Mutating a nanobody against a DUF4397 domain-containing protein

The starting design was a 119-residue nanobody, modelled against loops and adjoining strands of a DUF4397 domain-containing protein from Lachnospiraceae.

Target sequence: MMDFDQEDYGLIADSEEERSIGPFARVRFMHAASGYGPMNIHVDDLAVNQLNFGTASTFATIPDGFAMVTISSSRMPRVALIRRNMLFPAGSVLTAVIVNSPDGLDLKLIPEL

Starting nanobody: QVQLVESGGGLVQAGGSLRLSCAASGSISSDNFMGWYRQAPGKQRELVATIDIDGETEYADSVKGRFTISRDNAKNTVYLQMNSLKPEDTAVYYCRHGEYIGAVFYAYWGQGTQVTVSS

Predicted structure:
Amino acid sequence: MMDFDQEDYGLIADSEEERSIGPFARVRFMHAASGYGPMNIHVDDLAVNQLNFGTASTFATIPDGFAMVTISSSRMPRVALIRRNMLFPAGSVLTAVIVNSPDGLDLKLIPEL
Amino acid sequence: QVQLVESGGGLVQAGGSLRLSCAASGSISSDNFMGWYRQAPGKQRELVATIDIDGETEYADSVKGRFTISRDNAKNTVYLQMNSLKPEDTAVYYCRHGEYIGAVFYAYWGQGTQVTVSS
């Protein structure tokens, strides 16, 4: 029969808190692209607003897996400077750095230890 | 698909003016924005100006007050009026068109047009 019977998960079902089913990733964003003004970043439901050049956001917890990352100017949020589907591995802690590149901007994910 | 054709580049003396044009053709979404980037030799491509479908604009600090972006929505054409040109404005200027079709985003680049500002 079913391996996923709730009885086999009795210990987990002391389940107070974490209705959360899946593992997570943690990410922060750093604006390192000179010549650009404040930026807004979206990762699915996560939003970081008004990220100034030379600064980093706090870490946020997001679901693991693929997520659409959109980076736009804070003054024109619908103008996507970067829009990219990116992988956030389970258990990872990442700094996503927005940098200048030959094509304008790039986003580099840097693992933290 | 969207095709972009830039024009209006050339050689100009410092203090002069140029007007760039970029015409977008093909199947164009009404949910779009256009902009200009530039790339000087040995440097990274940088944003110069953007304009959305409603006419809202943003400029790089290095060109604010000297350059004006505008658009003609009926012609799907964006313009960059460049005044008080300086030698450091010398670059290849690229048009960018971004658009949304539903939830899907597409970006297109032109081939570029050379602007050379002599002292």

Every structure and effect on binding here is a computed estimate, presumably reasonable but never measured. Numbering runs sequentially along each chain, without an antibody scheme, and residues belong to the nanobody unless marked as the target's.

In CDR1, D31 formed a salt bridge with target R78, and F33 lay against target V79 and A80. In CDR2, D52 and E58 met target M76, with E58 also reaching target S73 and R75. CDR3 placed Y100, A103 and F105 around target R83. The framework took part too, with L47 on target Y36, and Q44 and R45 along target N100 to D103.

1. T50L/D54H/Y100F ranked better than the start and became the reference. L50 rested on target M76, which threonine had only grazed, and H54 gained a contact with target R78. Without its hydroxyl, residue 100 no longer hydrogen-bonded to the target R78 backbone and lay along target A80, L81, I82 and R83. The pose shifted: D31 switched from target R78 to R83, and Y37 gained a hydrogen bond to target Y36. Better nonpolar packing may have helped, but no mutation could be credited alone.

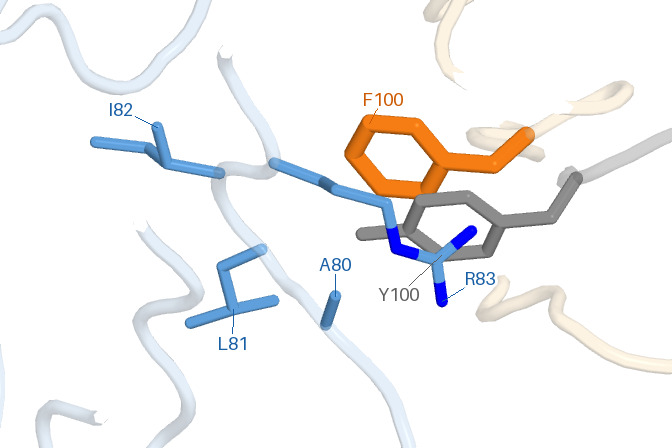
Y100F beside target A80, L81, I82 and R83 (blue), with the old side chain (gray) laid onto the pose of the new one (orange). These views use one predicted model apiece and draw its polar contacts as dashes; the description keeps to bonds found in a majority of the models.

2. D52N/E58N/F100L was expected to reduce affinity sharply. In the reference, D52 touched target V79, while E58 paired with target R75 and hydrogen-bonded to target S73 and the G37 backbone. The mutant could not be placed reliably. Removing two negative charges near an arginine-bearing loop was a plausible cause, though the aromatic ring at 100 went too.

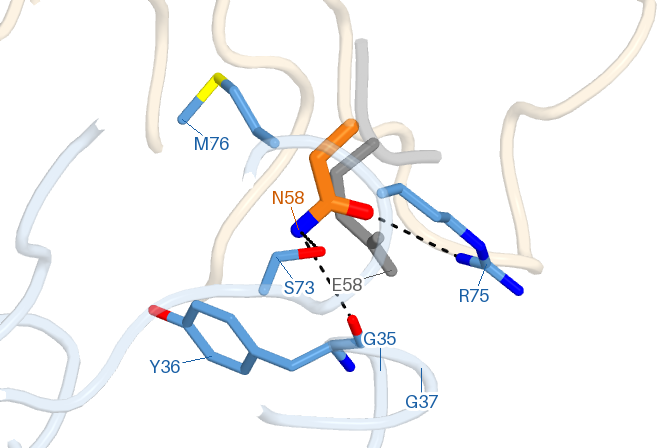
E58N with target G37, S73, R75 and M76.

3. I51L/T57S ranked far worse than the reference. I51 and T57 had only brushed the target around M76, yet the mutant had no dependable pose. Such marginal contacts did not explain the result; these conservative changes may have altered the shape of CDR2.

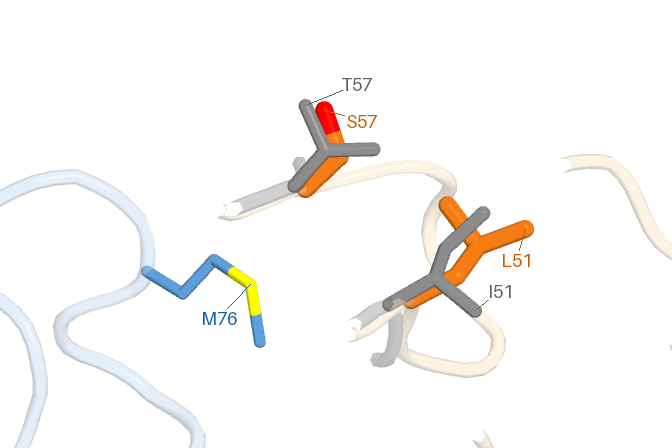
T57S and I51L near target M76.

4. For I51M/D52S/E58K, a large loss of affinity was predicted. No convincing complex emerged. Lysine put a positive charge where E58 had paired with target R75, so repulsion was a reasonable suspect, although the other two mutations could have contributed.

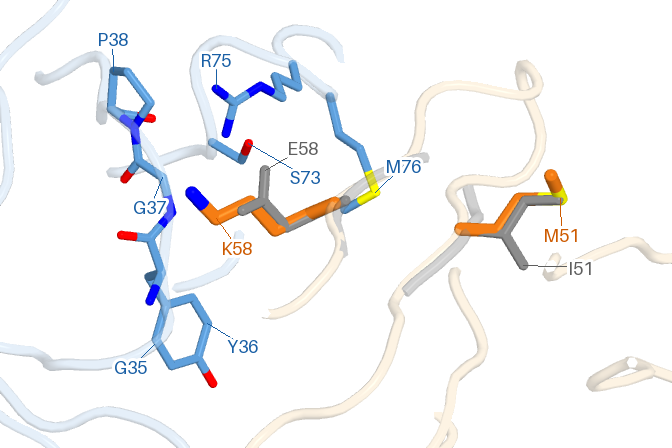
E58K and I51M laid onto the earlier pose, near target G37, S73, R75 and M76.

5. D31N/M34W/E56D ranked about level with the reference and was not kept. N31 lost the salt bridge to target R83, and residue 34 made no lasting contact in either form. The shorter D56 still touched target M76 and paired with target R78, while L50 gained a contact with target L81. The effects may have been small or may have cancelled.

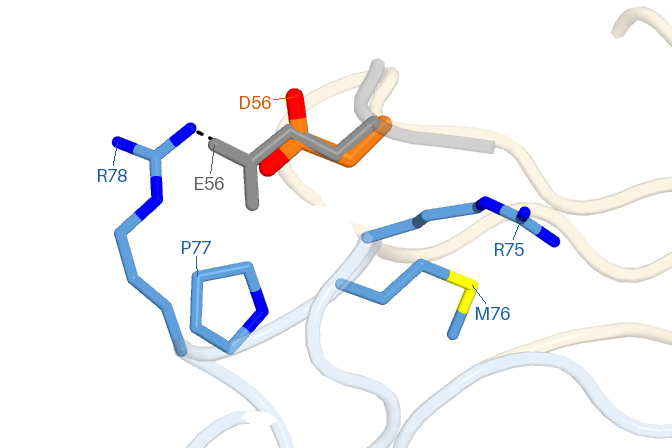
E56D beside target R75, M76, P77 and R78.

6. N32L/H54W/R96S ranked much worse. Beforehand, N32 had skimmed target V79, H54 had leaned on target R78, and R96 had hydrogen-bonded to the target D103 backbone. The mutant's placement was uncertain. Extra bulk at 54 or the loss of arginine's reach at 96 could have been responsible.

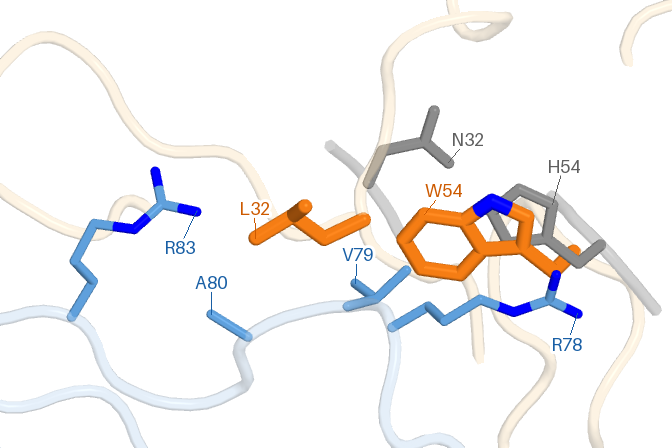
H54W and N32L laid onto the earlier pose, with target R78, V79, A80 and R83.

7. D31E/E56D was expected to enhance affinity, and both mutations were carried forward. D56 preserved the contact with target M76 and the salt bridge to target R78. E31 lost the pairing with target R83 and only grazed target R78 and V79. The contacts offered no clear explanation, although a shorter acid at 56 might hold the same bridge while giving up less flexibility.

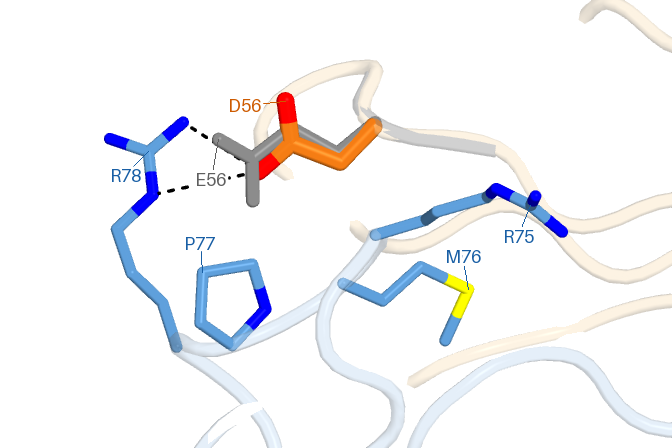
E56D against the target loop from R75 to R78.

8. Y59H left the ranking essentially unchanged, so the reference stood. Tyrosine had made glancing contact with target G35, and histidine did the same with target R75. Neither ring appeared to contribute much to the interface.

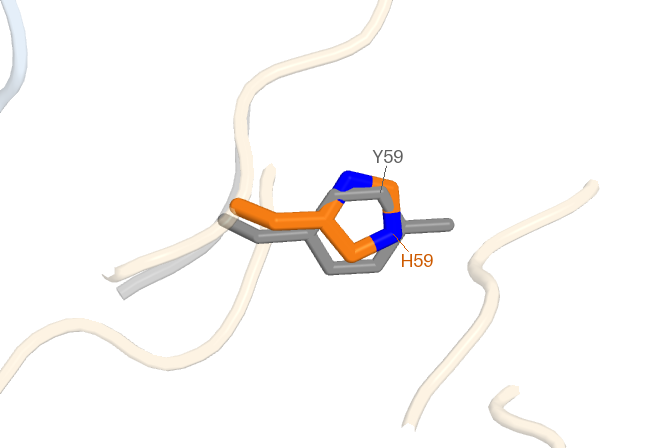
Y59H, with no target residue close enough to draw.

9. D52S/D56S ranked worse. The serines still touched target V79 and M76, respectively, but the salt bridge from 56 to target R78 disappeared. A neutral hydroxyl cannot replace a carboxylate's attraction to arginine, which probably mattered, though the effect of D52S was not separated.

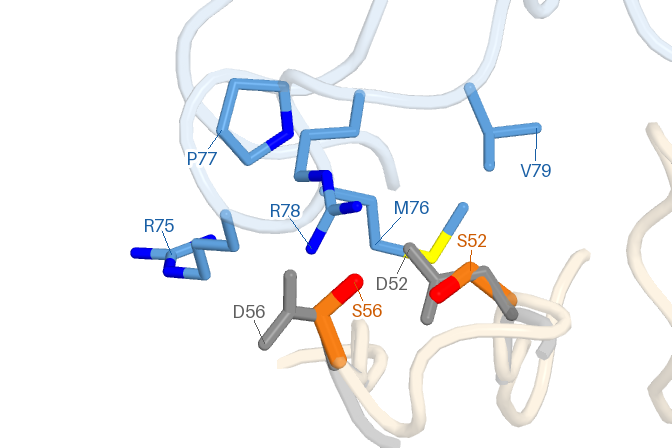
D56S and D52S with target M76, R78 and V79.

10. L50V was expected to reduce affinity greatly. Leucine had packed against target M76, whereas the valine mutant gave no trustworthy pose. Valine is also hydrophobic, but it is shorter and branches nearer the backbone. This single mutation suggested that reach and shape mattered here, consistent with the weak contact of the similarly shaped starting threonine.

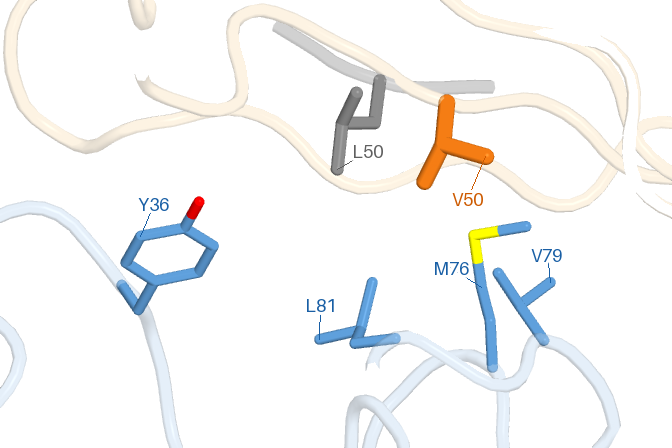
L50V among target Y36, M76, V79 and L81.

11. E58D/F100L ranked about the same as the reference and was set aside. D58 kept the hydrogen bond to target S73 and the salt bridge to target R75, but lost the bond to the target G37 backbone. L100 retained target R83 while losing target A80, and Y37 gained packing against target Y36. Because leucine was tolerated here, the lost acids became the likelier problem in mutant 2.

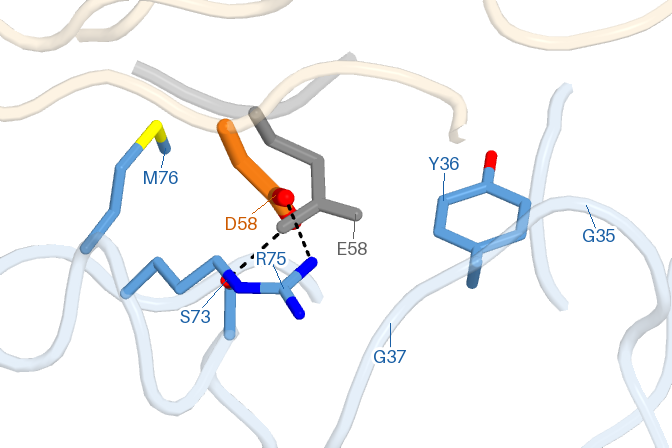
E58D with target G37, S73, R75 and M76.

12. With E58H/F100W, predicted affinity held steady and the reference was retained. H58 lacked the salt bridge but hydrogen-bonded to target R75 and the backbone of target G35 and Y36. W100 covered target A80, I82 and R83 and bonded to the target A80 backbone. A negative charge at 58 thus seemed dispensable when other polar contacts replaced it, at least alongside W100.

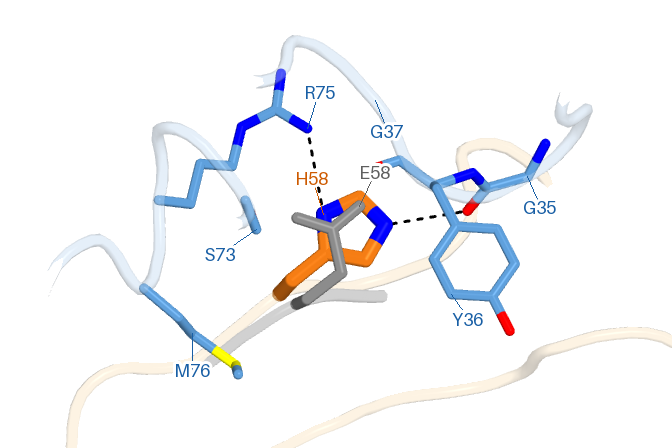
E58H with target G35, Y36, R75 and M76.

13. H54L ranked worse. Both side chains lay against target R78, so no lost contact accounted for the drop. Histidine's flat, polar ring may suit the arginine's guanidinium group better than an aliphatic side chain does.

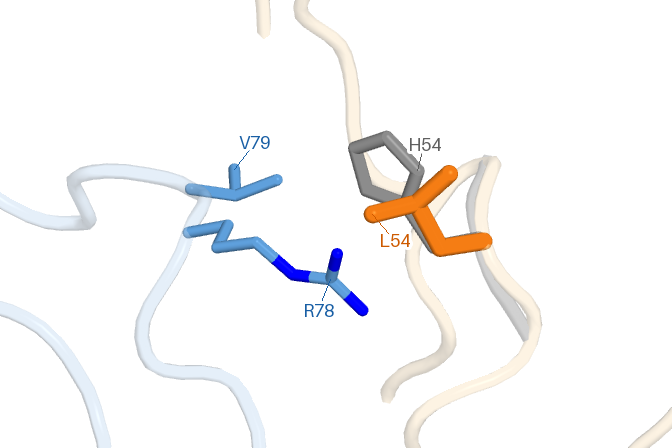
H54L beside target R78 and V79.

14. A steep fall in affinity was predicted for H54D/D56I/I101L. D54 formed a salt bridge with target R78, while I56 lost its own and kept only the contact with target M76. Residue 101 had no stable partner before or after. Moving the acid from 56 to 54 apparently failed to replace the original combination of ring and charge.

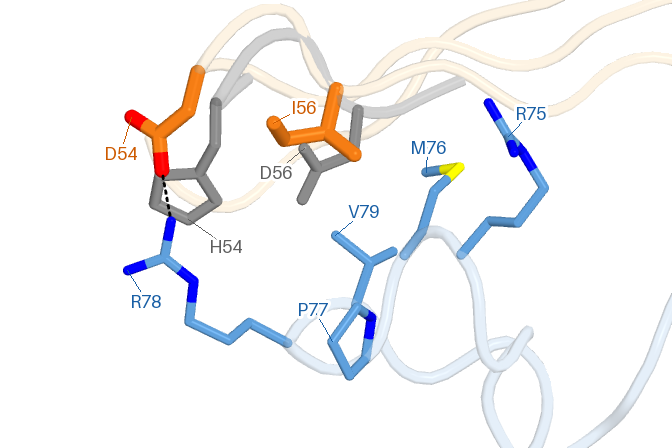
D56I and H54D along target R75 to V79.

15. F105D ranked better and became the new reference. F105 had touched the target in the starting design but no longer did so consistently, and neither did D105. The only contact gained was between A107 and target D103. The benefit was therefore probably indirect, perhaps from adjusting CDR3 or replacing an unused hydrophobic ring with an easily solvated group.

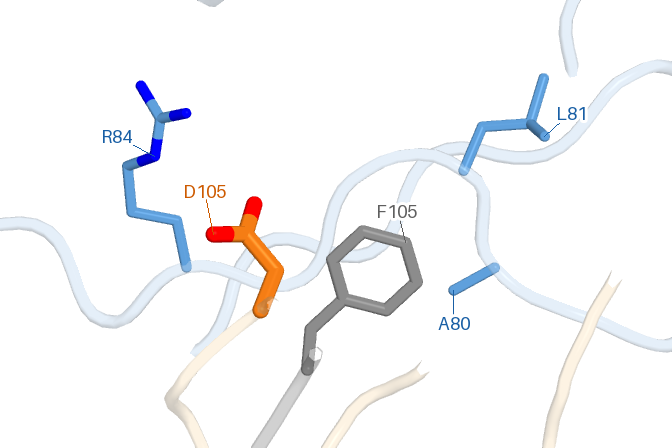
F105D with target A80, L81 and R84.

16. D52W was expected to reduce affinity severely. Aspartate had sat against target V79, and with tryptophan no reliable arrangement was found. Although valine is a hydrophobic partner, there may have been too little room for an indole, and the lost charge could also have counted.

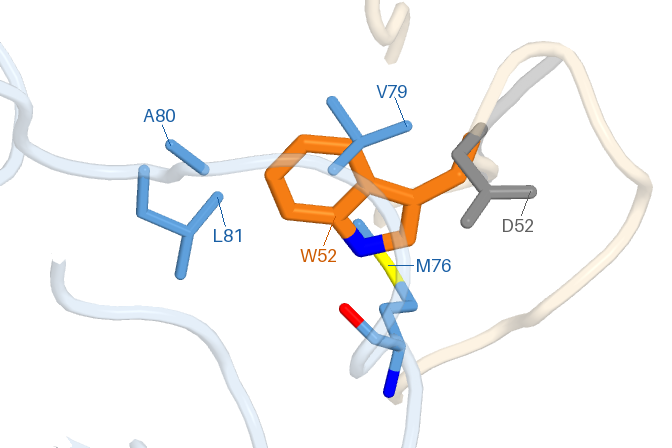
D52W laid onto the earlier pose, near target M76, V79, A80 and L81.

17. E58G/F100Y/A103P ranked far below the reference. The mutant had no well-defined pose, leaving several possible causes. Glycine removed the side chain that linked target G37, S73 and R75, tyrosine returned a hydroxyl to a largely nonpolar patch, and proline constrained the backbone where A103 had met target M68.

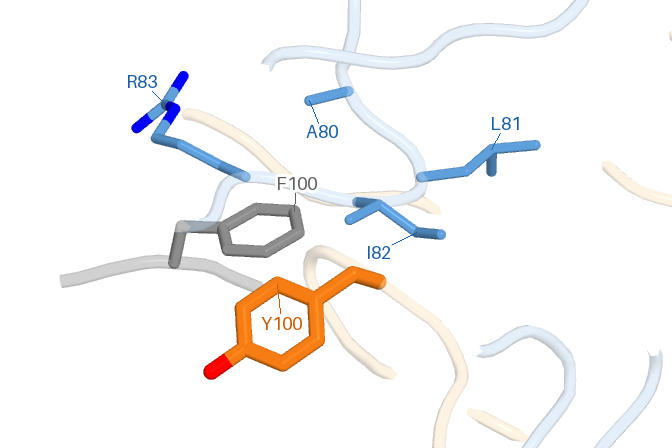
F100Y laid onto the earlier pose, beside target A80, L81, I82 and R83.

18. I101V made no appreciable difference to the ranking and was not adopted. Neither residue engaged the target steadily. A salt bridge between E31 and target R83, present in the current reference, was lost, which suggested that this pairing contributed little.

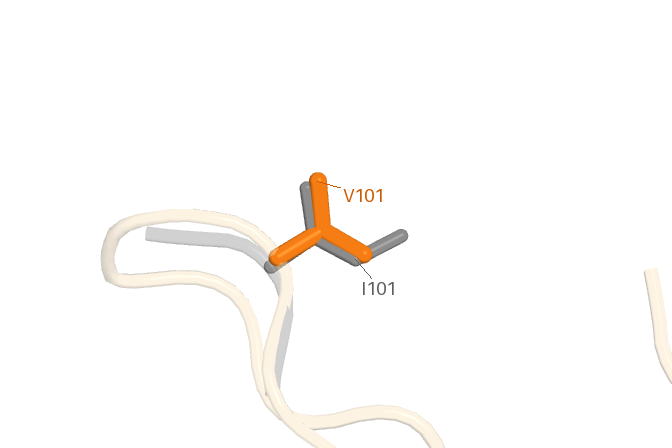
I101V, with no target residue near enough to show.

19. H54D/D56E ranked worse. D54 took over the salt bridge to target R78, while E56 touched only target M76. The contacts of E31 with target R83 and A107 with target D103 also vanished. Glutamate at 56 had paired with target R78 earlier, so the two acids may have competed for one arginine.

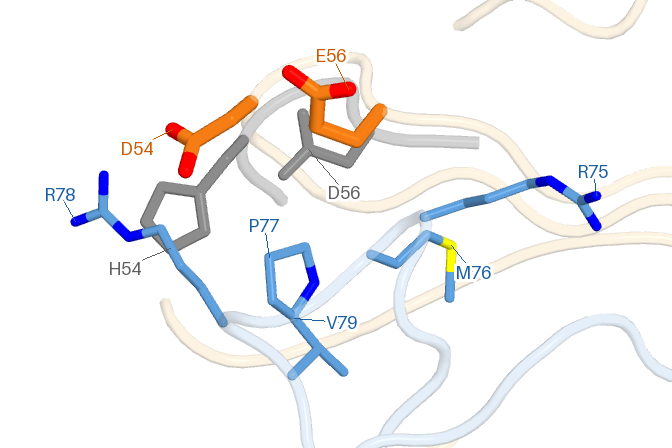
D56E and H54D with target M76, R78 and V79.

The best design overall was mutant 15, which carried D31E/T50L/D54H/E56D/Y100F/F105D. It ranked far better than the start, and its interface was predicted with confidence.

Final nanobody: QVQLVESGGGLVQAGGSLRLSCAASGSISSENFMGWYRQAPGKQRELVALIDIHGDTEYADSVKGRFTISRDNAKNTVYLQMNSLKPEDTAVYYCRHGEFIGAVDYAYWGQGTQVTVSS

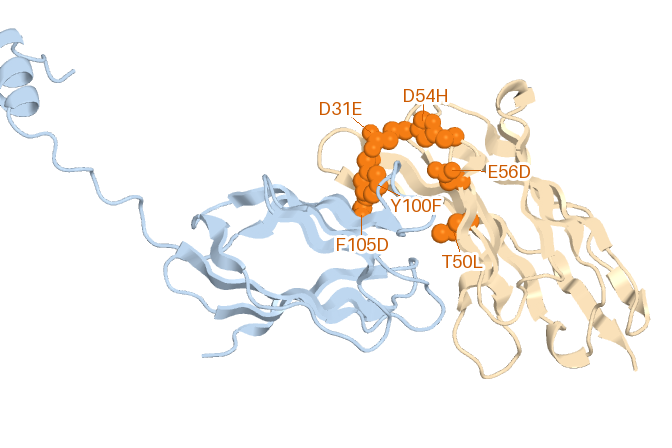
The final complex, with the target pale blue, the nanobody pale orange and side chains that differ from the start as orange spheres.

The predictions favored a binder whose CDR2 fitted closely around the target loop from R75 to V79. That meant leucine at 50 on target M76, a small residue such as aspartate at 52 beside target V79, and histidine at 54 with an acid at 56 to share target R78. Position 58 was best served by a side chain able to bond to target R75 and its neighbours: glutamate, or aspartate or histidine in the combinations tried.

Outside CDR2, the predictions favored a sizeable hydrophobic residue at 100 along target A80 to R83, and aspartate over phenylalanine at 105. F33 on target V79 and L81, Y37 and L47 on target Y36, and R96, A107 and W109 on target D103 supported the modelled interface, though none was tested alone. The predictions argued against shortening 50, adding bulk at 52 or making 54 aliphatic. Less directly, from combined mutations, they disfavored an acid at 54, a neutral residue at 56, lysine, asparagine or glycine at 58, and changes to I51 and T57.